# Reading the interface of a dynein light chain minibinder

One phenylalanine dominates this site on dynein light chain. It projects from a target strand, and the 82-residue starting minibinder surrounds its ring with side chains from a helix and two strands.

Target sequence: MPGQNEKEVVPSKDQQVDAQVKSADMSDEMQQEAIEIAQEAMLKFNIEKDIAQHIKKTFDDRKGPTWHCIVGRNFGSFVTHETKHFIYFYLGHCAILLFKTQ

Starting binder: SLVREIRRLLDRLSPSNLKSTLKEVRRLLLENGISNIFVISLGLEEDEIDDSKIASVTSIVYEDKSGRVYVTITWRYKPPNQ

Predicted complex (target, then binder):
């Protein structure tokens, strides 16, 4: 049986944390992958640093180095990045910045 | 070199000079053909950043094997009403 993303999968507010993409320079497919990996990380870890490390390592393994990830509530950032490899989004109260260099 | 010039700026980076440092770093990057720059703040452009609301800053600059320069500057905001 295919994964939950094959057809009309509508997350409910009671069952999943909704993503709000704030800014992206990234394909739609990769944006969805970033959100799903971040959701998984937030289920496994409670500390922002551990969440960020999981996302970064998963993307490094799947997409090649070098990815950087910042997770937190009240931060700003100035970054240079590879074109088409940048996303900034919220999951609940957590802001997530994910981007590639090199 | 560009990386040394940016590092010199970042060595002096503090919450109190964040706004001016971002402007100077952007200028240096653009002058050297680096335009894939994104700024993430509380809905504000970088010239609207209020240094008095910044609790801490961190930064990194480096050059990859092909000579391309990368900069990341991250800051945390002070808690409200403090």

All structures and outcomes here come from computation, and no affinity has been measured.

That ring is target Phe78. Binder strands 1 and 3 form backbone hydrogen bonds along the target segment from Asn74 to His81, while helix 2 covers the ring. Each variant is compared with the baseline, the best design so far, and its edits are carried forward only if it becomes the new baseline.

## Strands 1 and 2, near target His81 and Thr101

Phe38His is predicted to improve binding greatly. The binder's phenylalanine pairs its backbone with target Val79 and rests against Phe86. Histidine does both, and also touches and hydrogen-bonds to target His81. The likely lesson is that this partly polar spot suits a ring that can form hydrogen bonds. His38 joins the baseline.

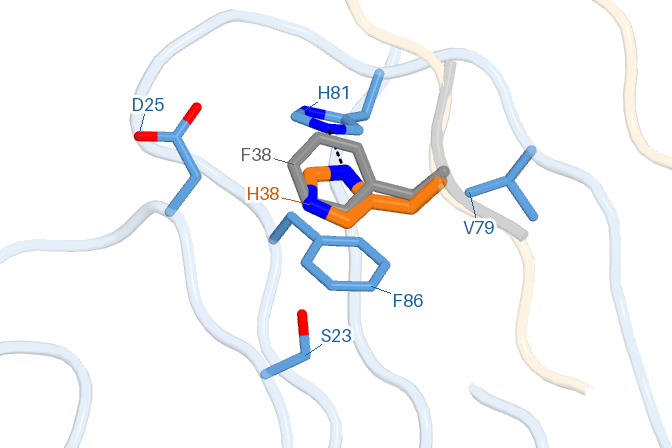
Phe38His near target Ser23, Val79, His81 and Phe86, with the old side chain gray, the new one orange and target residues blue. Throughout, dashed lines are the polar contacts of just the one model drawn; the text follows the consensus of the predictions, so the two can differ.

Tyr62Ile leaves predicted binding about the same. The binder loses a hydrogen bond to target Thr101, and isoleucine only grazes His68, Thr101 and Gln102, so that bond seems dispensable. Binder Ile34 also replaces Leu29 against target Thr80.

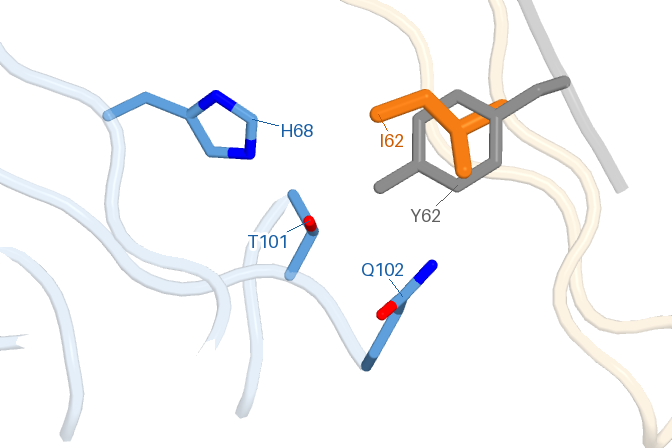
Tyr62Ile beside target His68, Thr101 and Gln102.

Together, Ile37Thr and His38Phe are predicted to impair binding. The smaller, polar Thr37 leaves target Phe78. Binder Phe38 now lies against target Phe78 and Thr80, without the bonds to Val79 and His81. Strand 1 appears to have shifted, and undoing the helpful histidine probably contributes to the loss.

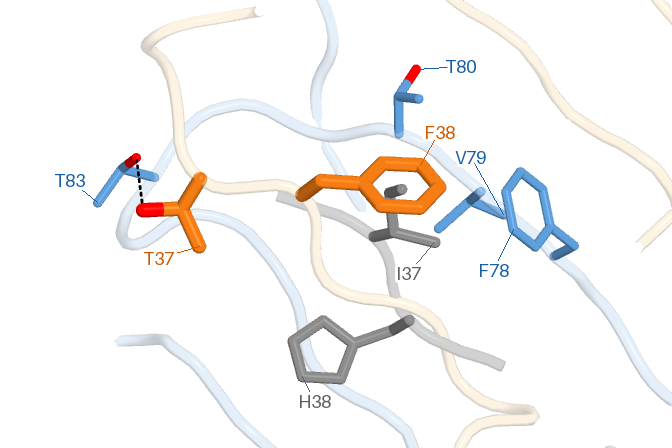
His38Phe and Ile37Thr near target Phe78, Val79, Thr80 and Thr83, with the old binder overlaid on the new pose.

## The strands flanking target Ser77

The combination of Glu46Ile, Thr72Ile and Thr74Ile is predicted to improve binding. Binder positions 46 and 72 previously made only glancing contact. Now Ile46 reaches target Phe78, and Ile72 sits against target His68 and Phe99. Binder Ile74 stays on target Ile70 and trades a hydrogen bond to Ser77 for packing. Meanwhile, binder His38 switches its side-chain hydrogen bond from target His81 to Ser23.

Better burial of nonpolar surface is a plausible explanation, though no single edit can take the credit. All three enter the baseline.

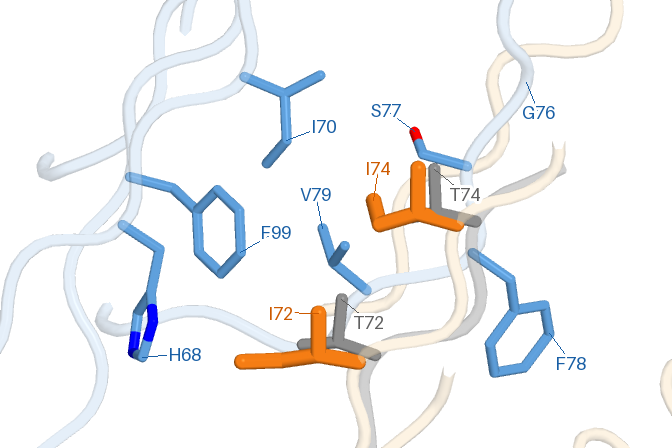
Thr72Ile and Thr74Ile among target His68, Ile70, Ser77 and Phe99.

His38Leu, Ile40Met and Val71Met are jointly predicted to impair binding. Binder Leu38 loses the bonds to target Ser23 and Val79, moving to Thr80 and His81. Met40 leaves target Ser77, Tyr88 and Leu97 for Phe78, while Met71 keeps valine's contacts. Binder Asn36 also loses its hydrogen bonds, which suggests that strand 1 has come unpaired.

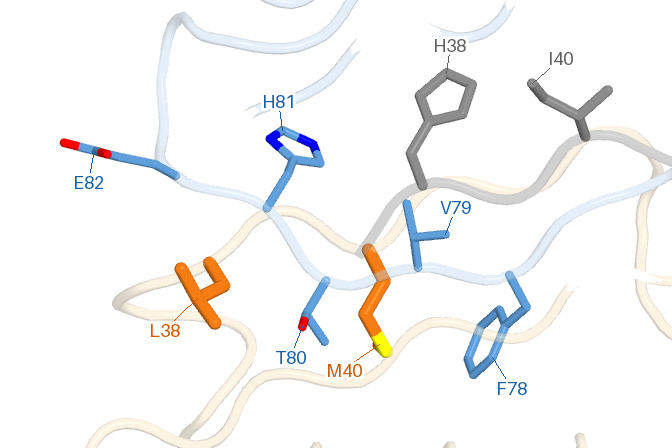
His38Leu and Ile40Met along target Phe78 to Glu82, with the old binder overlaid on the new pose.

With Ile40Arg and Ile46Tyr, predicted binding hardly changes. Arginine loses target Leu97 but keeps Tyr88 and the backbone bond to Ser77. Binder Tyr46 finds no lasting contact, and His38 loses its bond to target Ser23. Position 40 seems tolerant as long as its backbone stays paired.

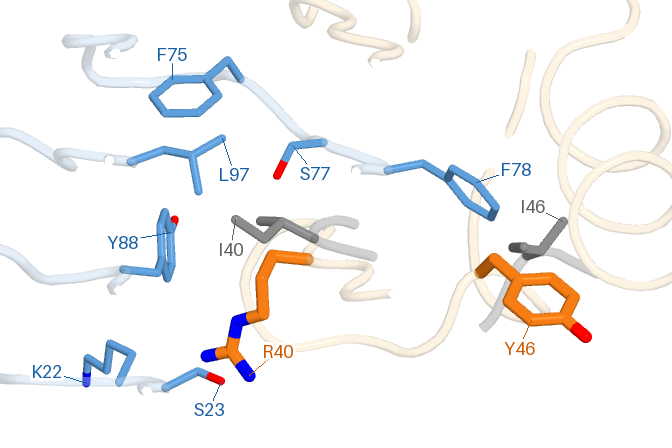
Ile40Arg and Ile46Tyr with target Ser77, Phe78, Tyr88 and Leu97.

## The target's C-terminal end and the cover over Phe78

Asp64Glu has no clear effect on predicted binding. The longer acid rests on target Gln102, which aspartate only brushes, while binder Ile40 loses target Leu97. Extra reach toward the chain end appears to offer little.

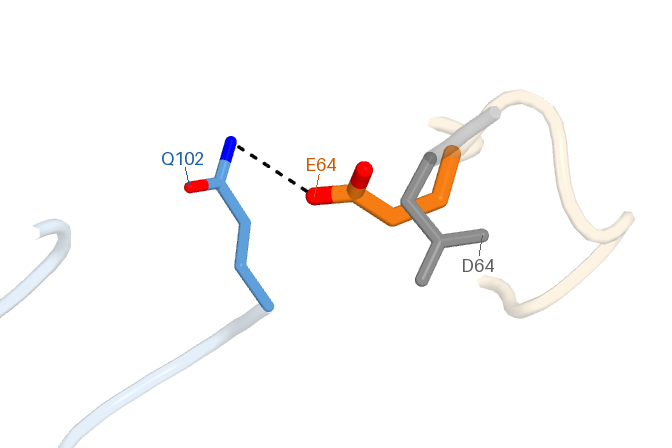
Asp64Glu next to target Gln102.

Pairing Leu22Met with Tyr70Val is predicted to impair binding. Binder Met22 still covers target Phe78. Val70 keeps target Thr101 but lacks tyrosine's reach and hydroxyl, losing both the packing on Gln102 and the bond to its backbone. That is the visible loss, although either edit could be responsible.

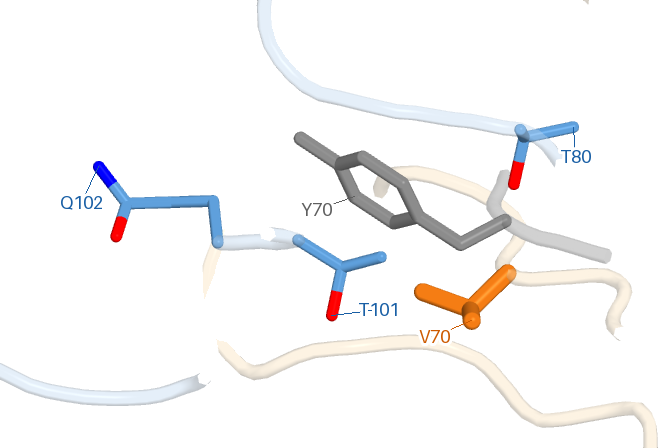
Tyr70Val near target Thr80, Thr101 and Gln102.

Tyr70Val with Ile73Gly is also predicted to impair binding. Valine again loses target Gln102. Binder Gly73 retains the backbone bond to target Phe78 but has no side chain to lay against the ring. Glycine also tends to destabilize strands, which may add to the cost.

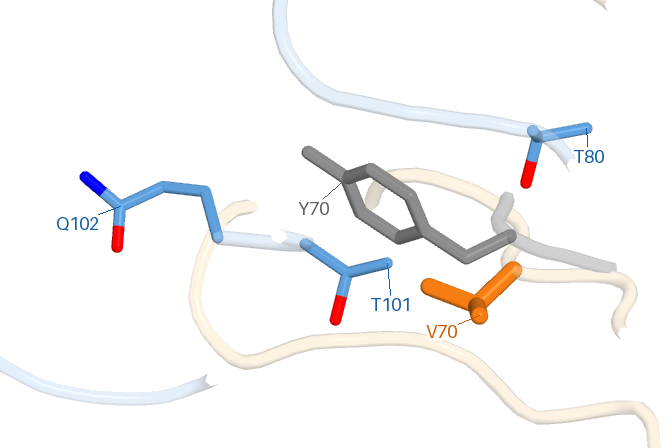
Tyr70Val in this variant, with target Thr80, Thr101 and Gln102.

A variant carrying Arg26Met, Leu42Phe and Ile72Phe is predicted to impair binding severely. Binder Met26 stays on target Phe78, Phe42 gains target Asn74 and Phe75, and Phe72 adds target Thr101 to His68 and Phe99. Binder Arg76 loses target Phe75. These contacts do not explain so large a drop, though crowding by the new rings is possible.

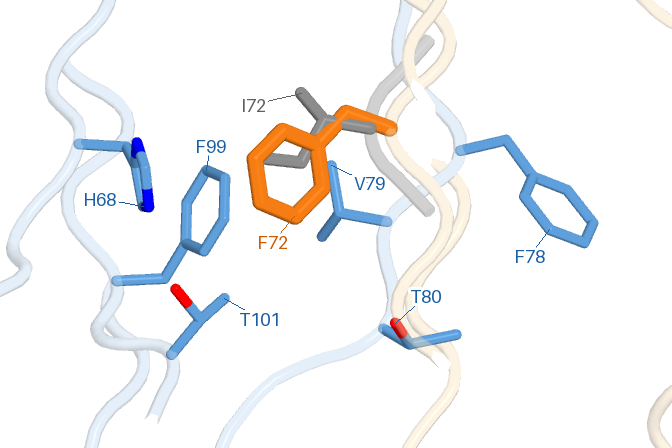
Ile72Phe among target His68, Phe99 and Thr101.

## Strand 3 and its neighbors

Asp64Ser, Trp75Tyr and Tyr77Asn together are predicted to impair binding sharply. The variant cannot be placed reliably on the target, so its contacts are unknown. In the baseline, binder Trp75 spans target Gly76 to Phe78 and Tyr77 covers target Asn74 and Phe75, while Asp64 scarcely reaches the target. The aromatic edits are therefore the likelier causes.

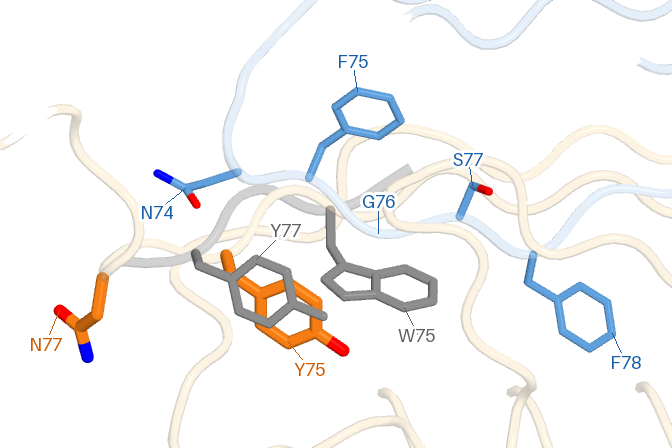
Trp75Tyr and Tyr77Asn along target Asn74 to Phe78, with the variant overlaid on the baseline's pose.

Combining Asn36Thr, Ile72Phe and Tyr77Ser is predicted to impair binding greatly. Binder Thr36 remains paired with target His81, and Phe72 again extends to target Thr101. Binder Ser77 keeps its backbone bond to target Asn74 but loses the ring's packing on Asn74 and Phe75. Adding Phe72 and removing Tyr77 have each now accompanied two large losses, although neither is tested alone.

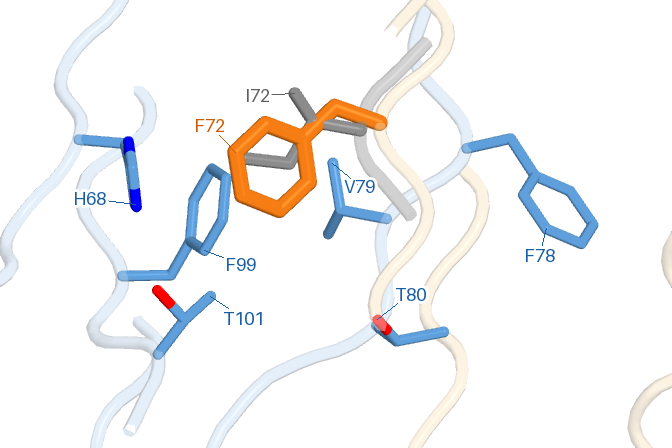
Ile72Phe in this variant, with target His68, Phe99 and Thr101.

Arg26Ala, Ile40Glu and Tyr70Gly leave predicted binding essentially level. Alanine still touches target Phe78, and glutamate, like arginine before it, keeps target Ser77 and Tyr88. Glycine gives up target Thr101 and Gln102. This cautions against blaming the Tyr70Val results simply on lost tyrosine contacts.

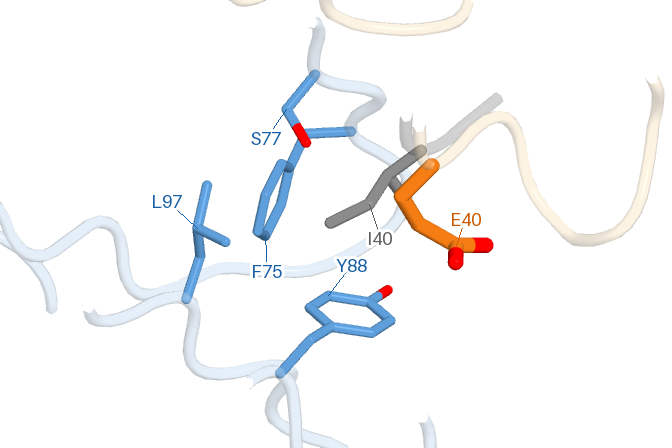
Ile40Glu near target Phe75, Ser77, Tyr88 and Leu97.

Arg76Thr makes little difference to predicted binding. The shorter side chain largely withdraws from target Phe75, and binder Tyr77 loses its backbone bond to target Asn74. Neither contact seems essential.

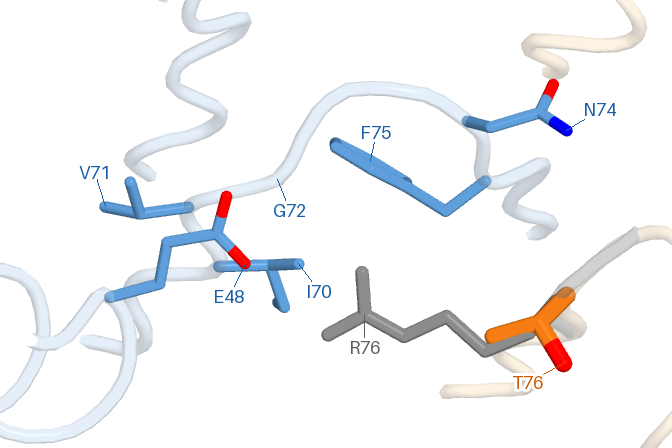
Arg76Thr near target Glu48, Asn74 and Phe75.

Predicted binding also holds steady with Arg76Met. Methionine lies against target Phe75 as arginine does, suggesting that the positive charge contributes little.

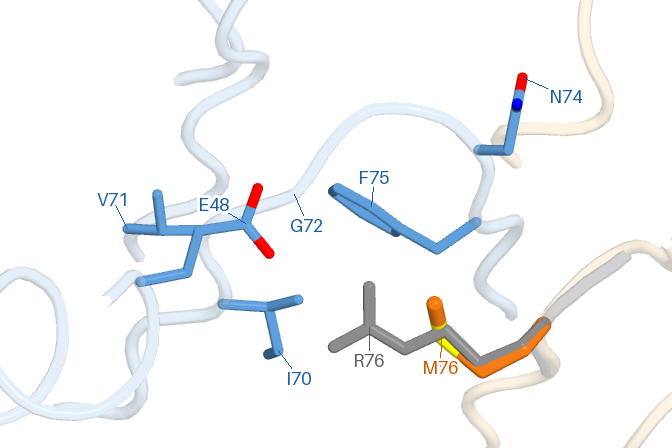
Arg76Met near target Glu48, Asn74 and Phe75.

## Around target Phe78 and Thr80

Arg26Trp, Ile37Met and Ile73Tyr are collectively predicted to impair binding. All three positions still touch target Phe78, and Met37 adds target Thr80. However, binder Val25, Ile46 and Trp75 lose the ring. The bulkier newcomers probably push their neighbors aside.

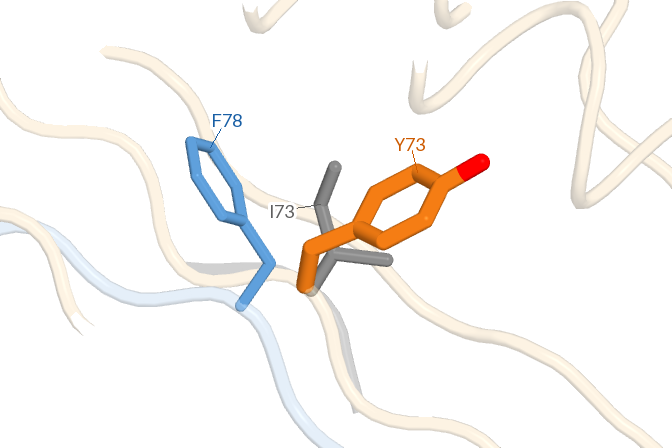
Ile73Tyr against target Phe78.

Val39Thr is predicted to leave binding much as it is. Threonine has valine's shape but swaps a methyl for a hydroxyl, and it only skims target Phe78 where valine packs against it. The rest of the cluster may be enough to keep the ring covered.

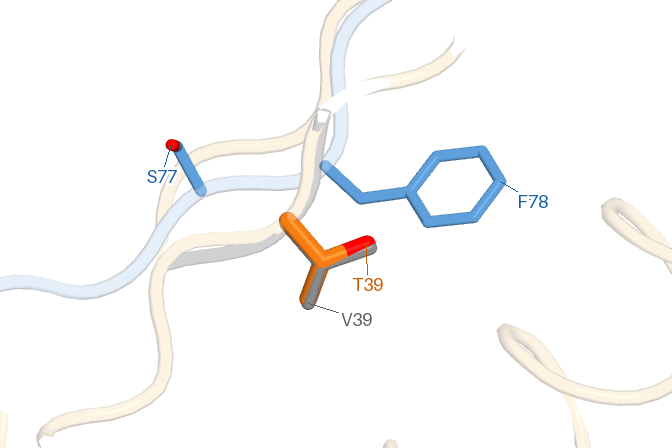
Val39Thr beside target Ser77 and Phe78.

Ile34Val with Tyr62Ile is predicted to improve binding. Binder Val34 settles against target Thr80, which isoleucine hardly touches. Ile62 exchanges the bond to target Thr101 for packing on Gln102, and binder Asn36 gains packing on target His81. Tyr62Ile alone is neutral on an earlier baseline, so the gain may come from a closer-fitting loop or from the combination. Both edits are kept.

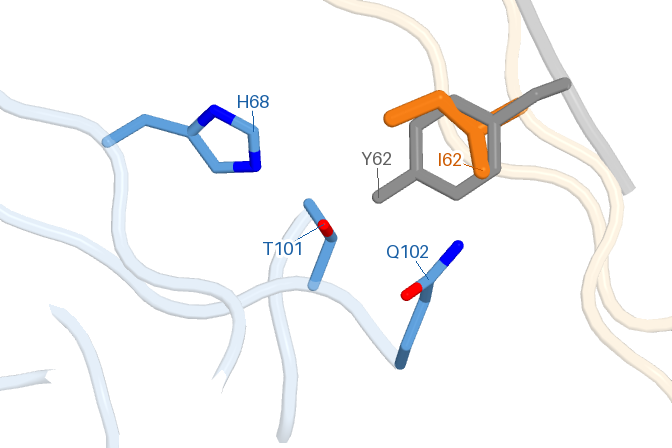
Tyr62Ile in this variant, with target His68, Thr101 and Gln102.

## The whole interface

The best design overall carries Ile34Val, Phe38His, Glu46Ile, Tyr62Ile, Thr72Ile and Thr74Ile, and is predicted to bind far better than the start.

Final binder: SLVREIRRLLDRLSPSNLKSTLKEVRRLLLENGVSNIHVISLGLEIDEIDDSKIASVTSIVIEDKSGRVYVIIIWRYKPPNQ

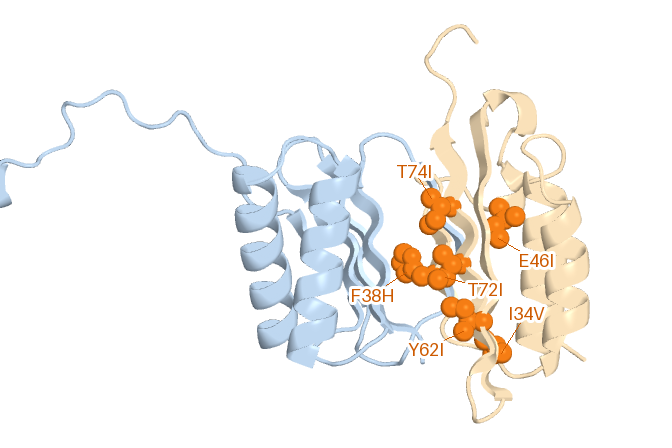
The final complex, with the target pale blue, the binder pale orange and side chains that differ from the start as orange spheres.

The predictions favor a binder that pairs two strands with the target's Asn74 to His81 segment and encloses Phe78 without crowding it. Binder positions 22, 25, 26, 29, 37, 39, 46, 71 and 73 supply that cover, mostly through aliphatic side chains, together with Trp75.

The clearest single preference is histidine at binder position 38, where target Phe86 meets polar Ser23 and His81. With support only from grouped edits, the predictions also favor isoleucine at binder positions 46, 72 and 74, Val34 with Ile62, and retaining Trp75 and Tyr77. Binder positions 40, 64 and 76 are more permissive.

The changes to avoid, by these predictions, are those that unpair strand 1, strip or overfill the cover around target Phe78, put phenylalanine at binder position 72, or shrink the aromatics at the end of strand 3.